User: The target is a stage 0 sporulation protein A homolog from Eubacteriales, possibly a single domain of it: MNILTWDGLADIDSFHGERVMIIDDNEINLEVMQTIFNDFGLHTDAFVSGQKALESYQNSEPFSYQFILIDLNLYGMDGYDIAKFIRSADRQDSKEIPIYAVTANLLPSAKMKATECEMNGYVDKPVNYAALLEMIHSVLGV

The starting binder is an antibody Fv: VH: DVKLQESGGGLVQPGGSLKLSCAASGFTFSNFAMSWVRQTPEKRLEWVAYISKRGSSTYYPDTVKGRFTISRDNAKNTLYLQMNSLKEDTAMYYCARVTILFVGEKLFDVWGAGTTVTVSS VL: DIQMTQSPSSLSASLGGKVTITCKASQDIDDHLAWYQHKPGKGPRLLIHYAAFRQPGIPSRFSGSGSGRDYSFSISNLEPEDIATYYCLQSYNPFTFGGGTKLEIK

A model of the two together, with the target as the first chain:
């Protein structure tokens, strides 16, 4: 545990409409996360389906999506496959968009698979939203 | 472009004082904790000081605690390091932006090119 | 304080080859381990964080692994621009750099 403390919720300033994608087949989880993210000034596109998320990505302008959060326990399409698809896309932002996995358990094999799929990191469940928002702030450089 | 530019280095006598500055541009300075890191003549890197986003918390290793003071002026996008009672502090001093790339992980993602401080009689 | 022991202190290797650098922590640091590249006249460059995760734009020939106290960093298919000094950093409590490894290409 890092001895340096967080600056708390008072340091979680508003975002300025940065567009983010969240993918989770649990509609309640999506609604909660989207509400919190939007309350802090993100423009959050939420998808229950990996297929719908990828369609939205393909139809978006390069660099429109600035952060992607993918629940690894998706029914149907594997969350790792979504990351691979985005990373292999023939467009300017395919290698640059931060892609983070949401997982209940970070095992060494899951970490290795995420790096092979060129994901940028993990978010542990249950989600600590103050810590998550601070991380997104840092990753986006805002 | 995200940029950090240090200034204020120079030659100083033992026991003397020096104040370093770091100008930040290309990002919202007040959203990031900041740090000073130095490289000794032996090419070792040493963390020297940390300051929270709002300046409410500061941390130092024992080697400089009580002699160095980190501060920031968020209105001017500037980080400072006041160094007093200088002794074995000769080094290249880097300004660094602290980032959180994994929840709970604090580390330095953007660095300046450094400013040299030489303590010599 | 957490001590970081980085080995070796210097390396010489051929273009196209592979090198491995290690860092050992004095205690478990829970993957809070980063790798930096440092070239003269510039600030250090973050390559890898959380033991294994590459920063955007870092080629896949740079890799990191390890857990607990023992961590490794490798560069495969060495290129001339890889000439630099490399440092590990623990950020578990609070910050300690390894002693550095100077890489030369022969």

Which site is in play?

Advisor: A surface of helices, strands and loops that includes both ends of the target chain. The starting Fv has no reliable placement on it. Every structure and binding change here is a computed prediction, unconfirmed by measurement. Numbering runs sequentially along each chain, and binder residues are marked VH or VL. Each mutant is built on and compared with the template, the best design so far.

User: Is the VH F32I mutant predicted to bind more strongly?

Advisor: No, it appears to bind more weakly. This CDR-H1 replacement trades an aromatic ring for a smaller, branched side chain. Neither version settles into a dependable pose, so contacts cannot explain the difference.

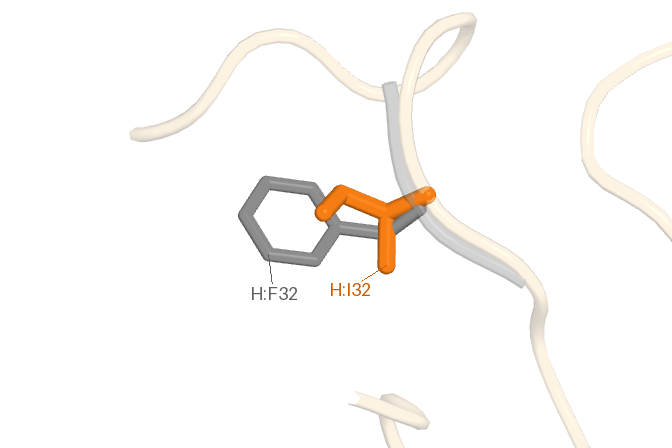
VH F32I, with the old binder laid onto the new pose, the old side chain gray and the new orange, and no target residue (otherwise blue) near enough to draw. Throughout, dashed lines are the polar contacts of just the one model drawn; some don't hold up in repeat predictions, and the text doesn't count them.

User: Would VH I100V lose grip on the target?

Advisor: No, its predicted grip tightens, and it becomes the template. With this CDR-H3 residue one methyl group smaller, a pose emerges in which its backbone hydrogen-bonds to target S138. Either residue could make that bond, so valine may simply fit better.

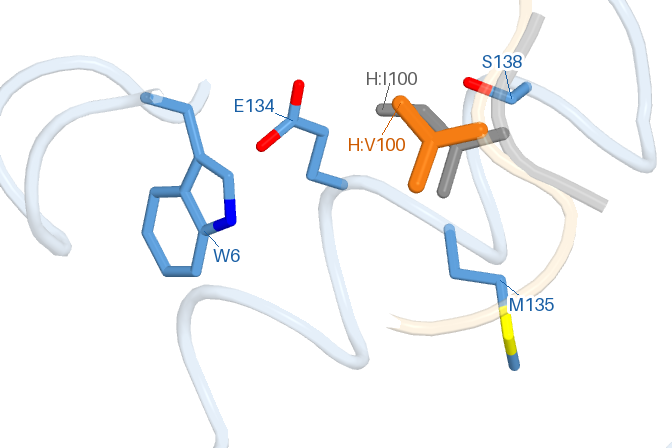
VH I100V beside target W6, E134, M135 and S138.

User: Does VH V103P leave affinity intact?

Advisor: Predicted affinity actually rises sharply, and the replacement is kept. The valine only grazes target A131, whereas proline nestles against V123, A131, L132 and M135. Its ring probably suits this nonpolar patch and stiffens CDR-H3. VH K53 and R54 also gain salt bridges to target D13, though VH F32 leaves target S138 and V142.

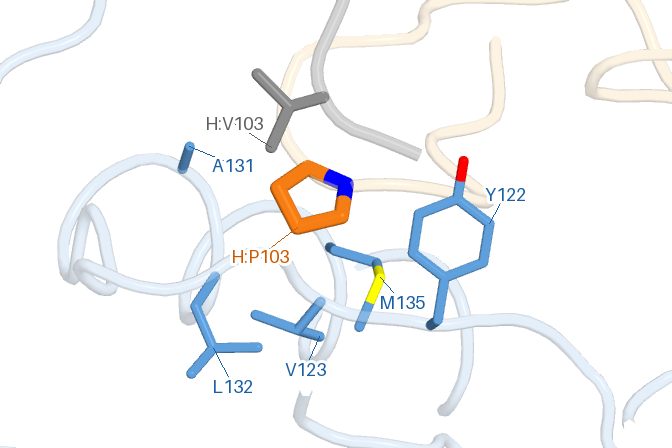
VH V103P among target Y122, V123, A131, L132 and M135.

User: Is VH N31S/VL A51L predicted to bind more strongly?

Advisor: No, it appears far weaker. In CDR-H1, VH N31 rests against target V142, which the shorter serine hardly reaches. The CDR-L2 leucine adds only a glancing touch on target K111, and VH T99 loses its hydrogen bond to target S138. Either replacement could be responsible.

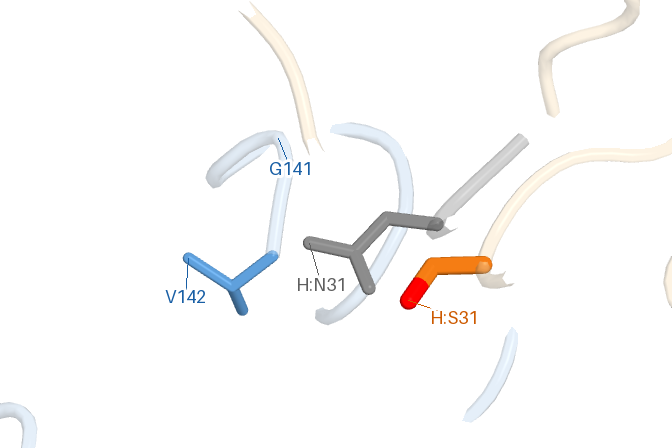
VH N31S near target G141 and V142.

User: Would VH V100N/VL N93D lose grip?

Advisor: Yes, its modelled grip loosens greatly, and the pose shifts. VH N100 keeps the backbone bond but trades packing against target E134, M135 and S138 for W6, perhaps because an amide suits that surface poorly. In CDR-L3, the aspartate loses the asparagine's contact with target N2 and its hydrogen bond to the I3 backbone.

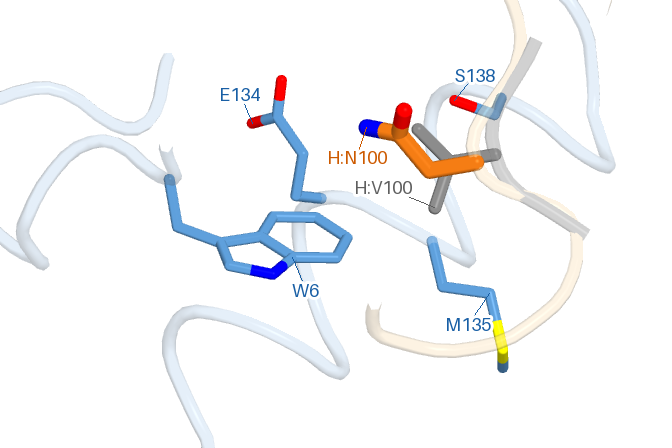
VH V100N with target W6, E134, M135 and S138.

User: Does VH P103N/VL Y92F leave affinity intact?

Advisor: No, predicted affinity drops. The polar asparagine leaves proline's nonpolar patch for target Y122. VL Y92 lies against target M1, while phenylalanine only brushes M1 and N2. The pose moves and both salt bridges to target D13 break, so the cause is hard to assign.

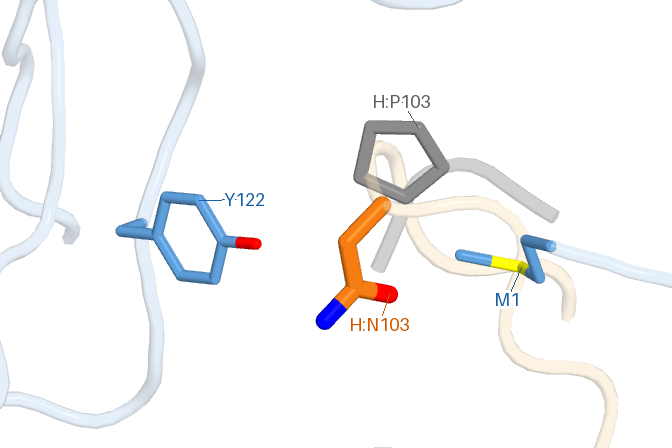
VH P103N near target M1 and Y122, with the old binder laid onto the new pose.

User: Is VH V100I/L101I predicted to bind more strongly?

Advisor: No, it appears weaker. Both residues keep their contacts, including the backbone bond from VH 101 to target Y100, although VH Y59 slips off target I3. Those contacts explain little, but the result agrees with the earlier preference for valine at VH 100.

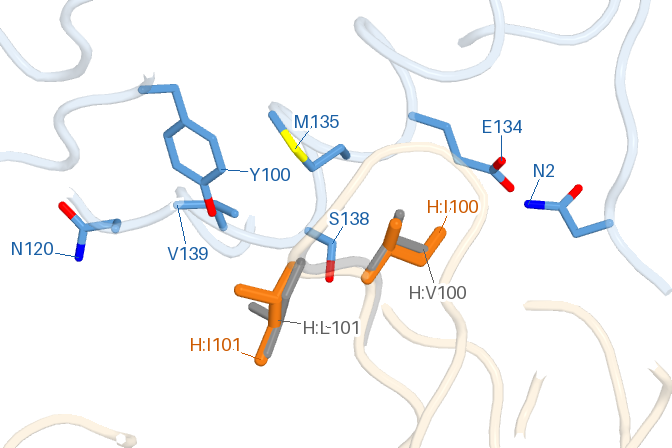
VH V100I/L101I with target N2, Y100, N120, E134, M135, S138 and V139.

User: Would VH Y59G/VL Y92F lose grip?

Advisor: Yes, its predicted grip loosens. The CDR-H2 tyrosine covers target I3 and L4, while glycine, lacking a side chain, scarcely meets L4. VL F92 loses target M1, and its neighbours lose N2. Both replacements plausibly weaken the hold on the target's N-terminus.

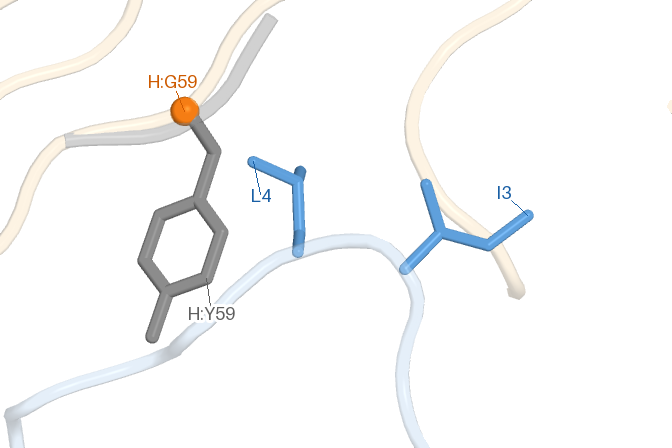
VH Y59G beside target I3 and L4.

User: Does VH N31L/VL N93T leave affinity intact?

Advisor: No, computed affinity falls. The pose shifts, with VH 31 moving from target V142 to E96, and VL T93 keeps neither of the asparagine's contacts with target N2 and I3. The salt bridges to target D13 also go, so the loss may reflect the whole rearrangement.

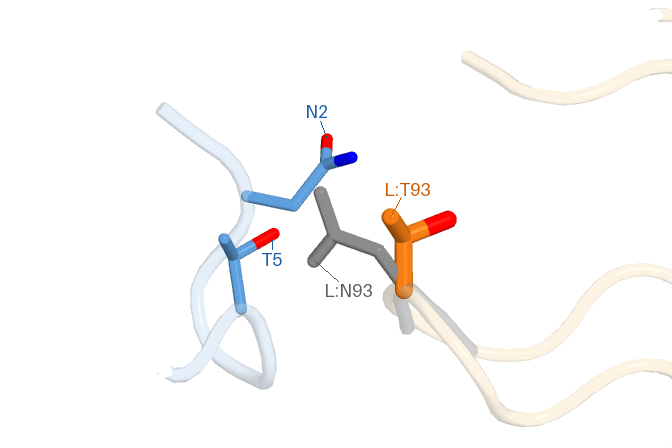
VL N93T near target N2 and T5, with the old binder laid onto the new pose.

User: Is VH F102P/VL Y50R predicted to bind more strongly?

Advisor: Yes, it appears stronger and becomes the template. VH F102 lies against target G121 and Y122; in a shifted pose, proline sits against the largely nonpolar Y100, M135 and V139. In CDR-L2, arginine replaces tyrosine's packing against target Y122 with a hydrogen bond, and its backbone bonds to K111. CDR-H1 gains hydrogen bonds to target G141 and V142, while the D13 salt bridges are lost. Neither replacement can be credited alone.

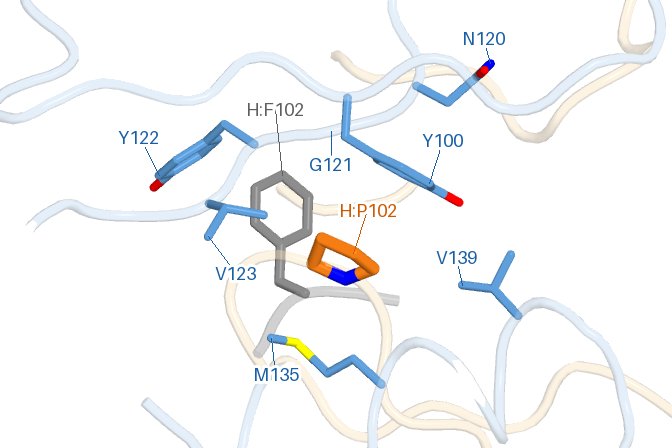
VH F102P with target Y100, N120, G121, Y122, V123, M135 and V139.

User: Would VH T99S/VL N93S lose grip?

Advisor: No, its modelled grip tightens, and both replacements carry forward. VH 99 gives up its hydrogen bond to target S138, and VL 93, out of steady contact in this template, now skims target M1. VH V100 regains target E134, but the contacts offer no clear reason for the gain.

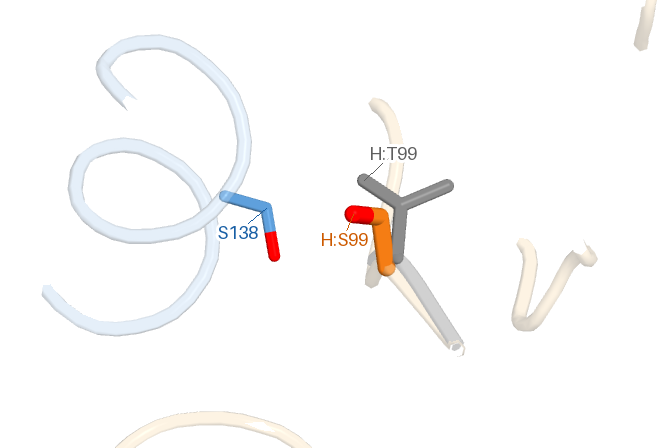
VH T99S next to target S138.

User: Does VH Y59W leave affinity intact?

Advisor: No, predicted affinity drops steeply. Tyrosine rests against target I3, while tryptophan finds no lasting contact. With the glycine mutant, this suggests that the spot needs a side chain of about tyrosine's size and shape.

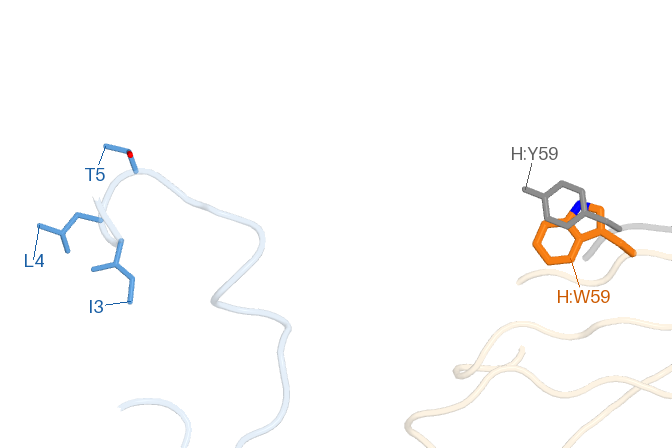
VH Y59W near target I3, L4 and T5.

User: Is VH V100R predicted to bind more strongly?

Advisor: No, it appears much weaker. Arginine keeps target E134 and the backbone bond to S138, but loses M135 and makes no salt bridge. VH P102 also comes off target Y100 and M135. A long, charged side chain probably disturbs the loop's close fit.

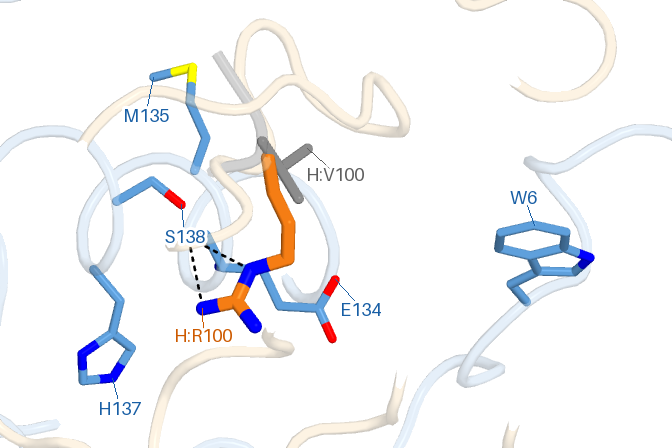
VH V100R with target W6, E134, M135, H137 and S138.

User: Would VH R54I/P102W lose grip?

Advisor: Yes, its predicted grip loosens greatly. VH 54 loses only a faint contact with target D11. Tryptophan leaves target Y100, M135 and V139 for G121 and Y122, where phenylalanine once lay, and VL R50 loses its bond to target K111. The ring may be too bulky for proline's place, though its effect is not isolated.

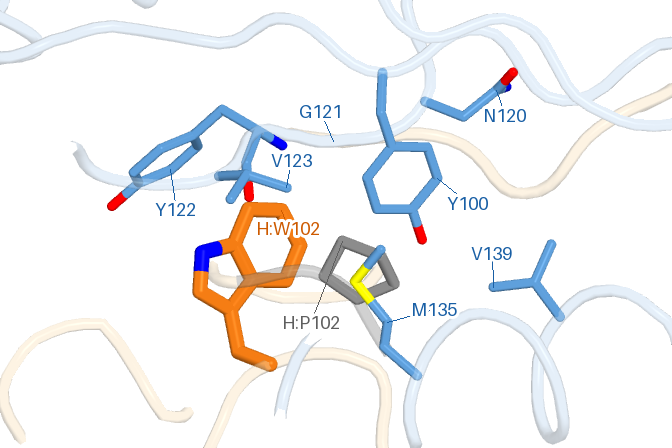
VH P102W with target Y100, N120, G121, Y122, V123, M135 and V139.

User: Does VH F27I leave affinity intact?

Advisor: Yes, predicted affinity is about the same, so the template stays. Both CDR-H1 side chains merely graze target G141. VH T28 loses its backbone bond to that residue, perhaps offset by new VH F32 contacts and a salt bridge from VH R54 to target D7.

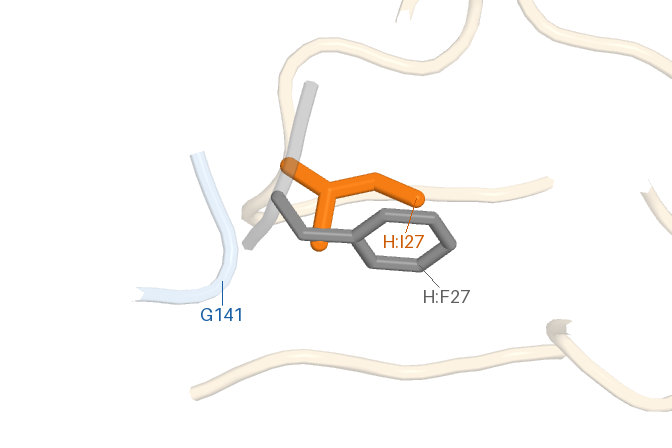
VH F27I near target G141.

User: Is VL P56I/F95V predicted to bind more strongly?

Advisor: No, it appears far weaker. In the template, VL P56 of CDR-L2 meets target P98 and N120, and VL F95 of CDR-L3 meets target L4. The mutant has no trustworthy pose, so these rings may be anchors, but their roles cannot be separated.

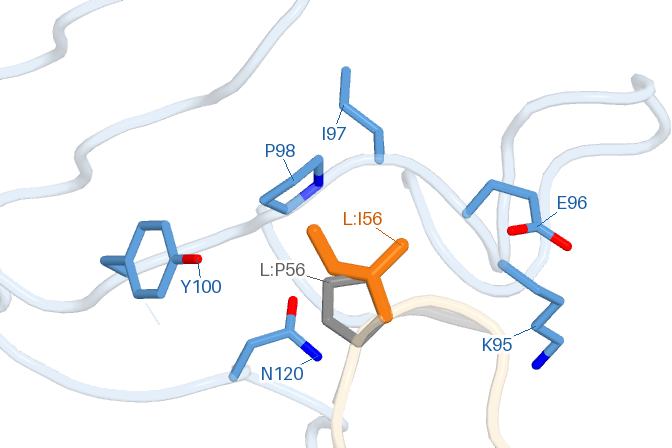
VL P56I, with the mutant laid onto the earlier pose, near target K95, E96, I97, P98, Y100 and N120.

User: Would VH V100P/K106Y lose grip?

Advisor: Yes, its computed grip loosens markedly. Proline keeps target E134 and M135 but, having no backbone NH, loses the bond to S138. VH P102 also leaves target Y100 and M135. At VH 106 in CDR-H3, tyrosine turns lysine's fleeting contacts into packing against target L4 and W6 and a hydrogen bond to E134, seemingly too little to compensate.

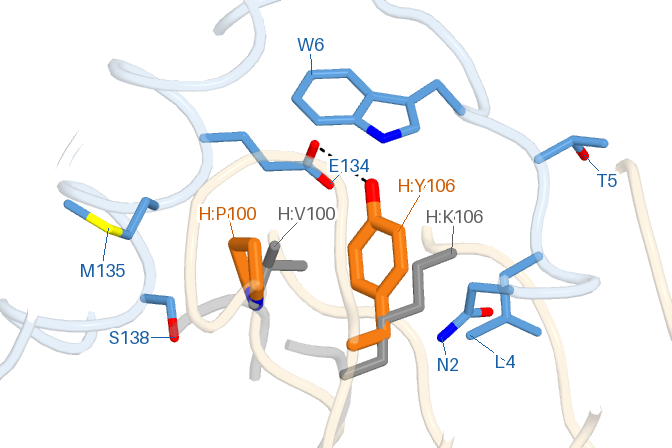
VH V100P/K106Y with target N2, L4, T5, W6, E134, M135 and S138.

User: Which design is best overall, and what does this target want?

Advisor: The best carries VH T99S/I100V/F102P/V103P and VL Y50R/N93S. It is predicted to bind far better than the start, with a confidently modelled interface: VH: DVKLQESGGGLVQPGGSLKLSCAASGFTFSNFAMSWVRQTPEKRLEWVAYISKRGSSTYYPDTVKGRFTISRDNAKNTLYLQMNSLKEDTAMYYCARVSVLPPGEKLFDVWGAGTTVTVSS VL: DIQMTQSPSSLSASLGGKVTITCKASQDIDDHLAWYQHKPGKGPRLLIHRAAFRQPGIPSRFSGSGSGRDYSFSISNLEPEDIATYYCLQSYSPFTFGGGTKLEIK

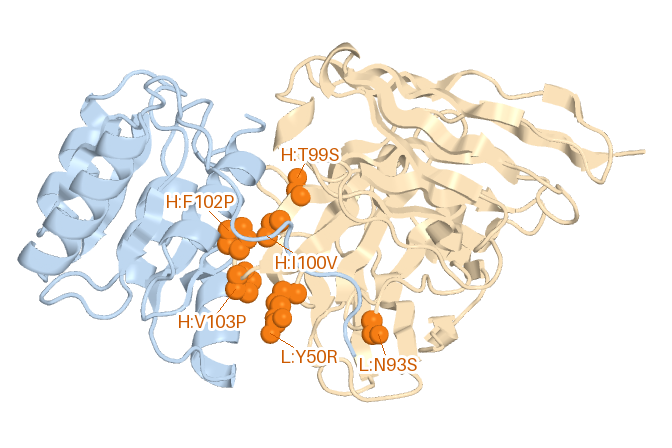
The final complex, with the target pale blue, the binder pale orange and side chains that differ from the start as orange spheres.

The predictions favor compact, nonpolar CDR-H3 residues. Valine suits VH 100, against target E134 and M135 with a backbone bond to S138. Proline suits VH 102, against target Y100, M135 and V139, and VH 103, which ends up against target Y122.

Around that core, they favor keeping aromatic VH Y59 and VL F95 on target I3 and L4, and VH T28, N31 and F32 along the target's C-terminus. VL F53 spreads across target L106, K111, T115 and N120 to Y122, though no mutant probes it. Nearby, VL P56 meets target P98 and N120, and VL D31 and R50 engage target K111.

They disfavor larger or polar side chains and proline at VH 100, tryptophan or glycine at VH 59, and probably bulk at VH 102. Several of these lessons rest on paired replacements and remain tentative.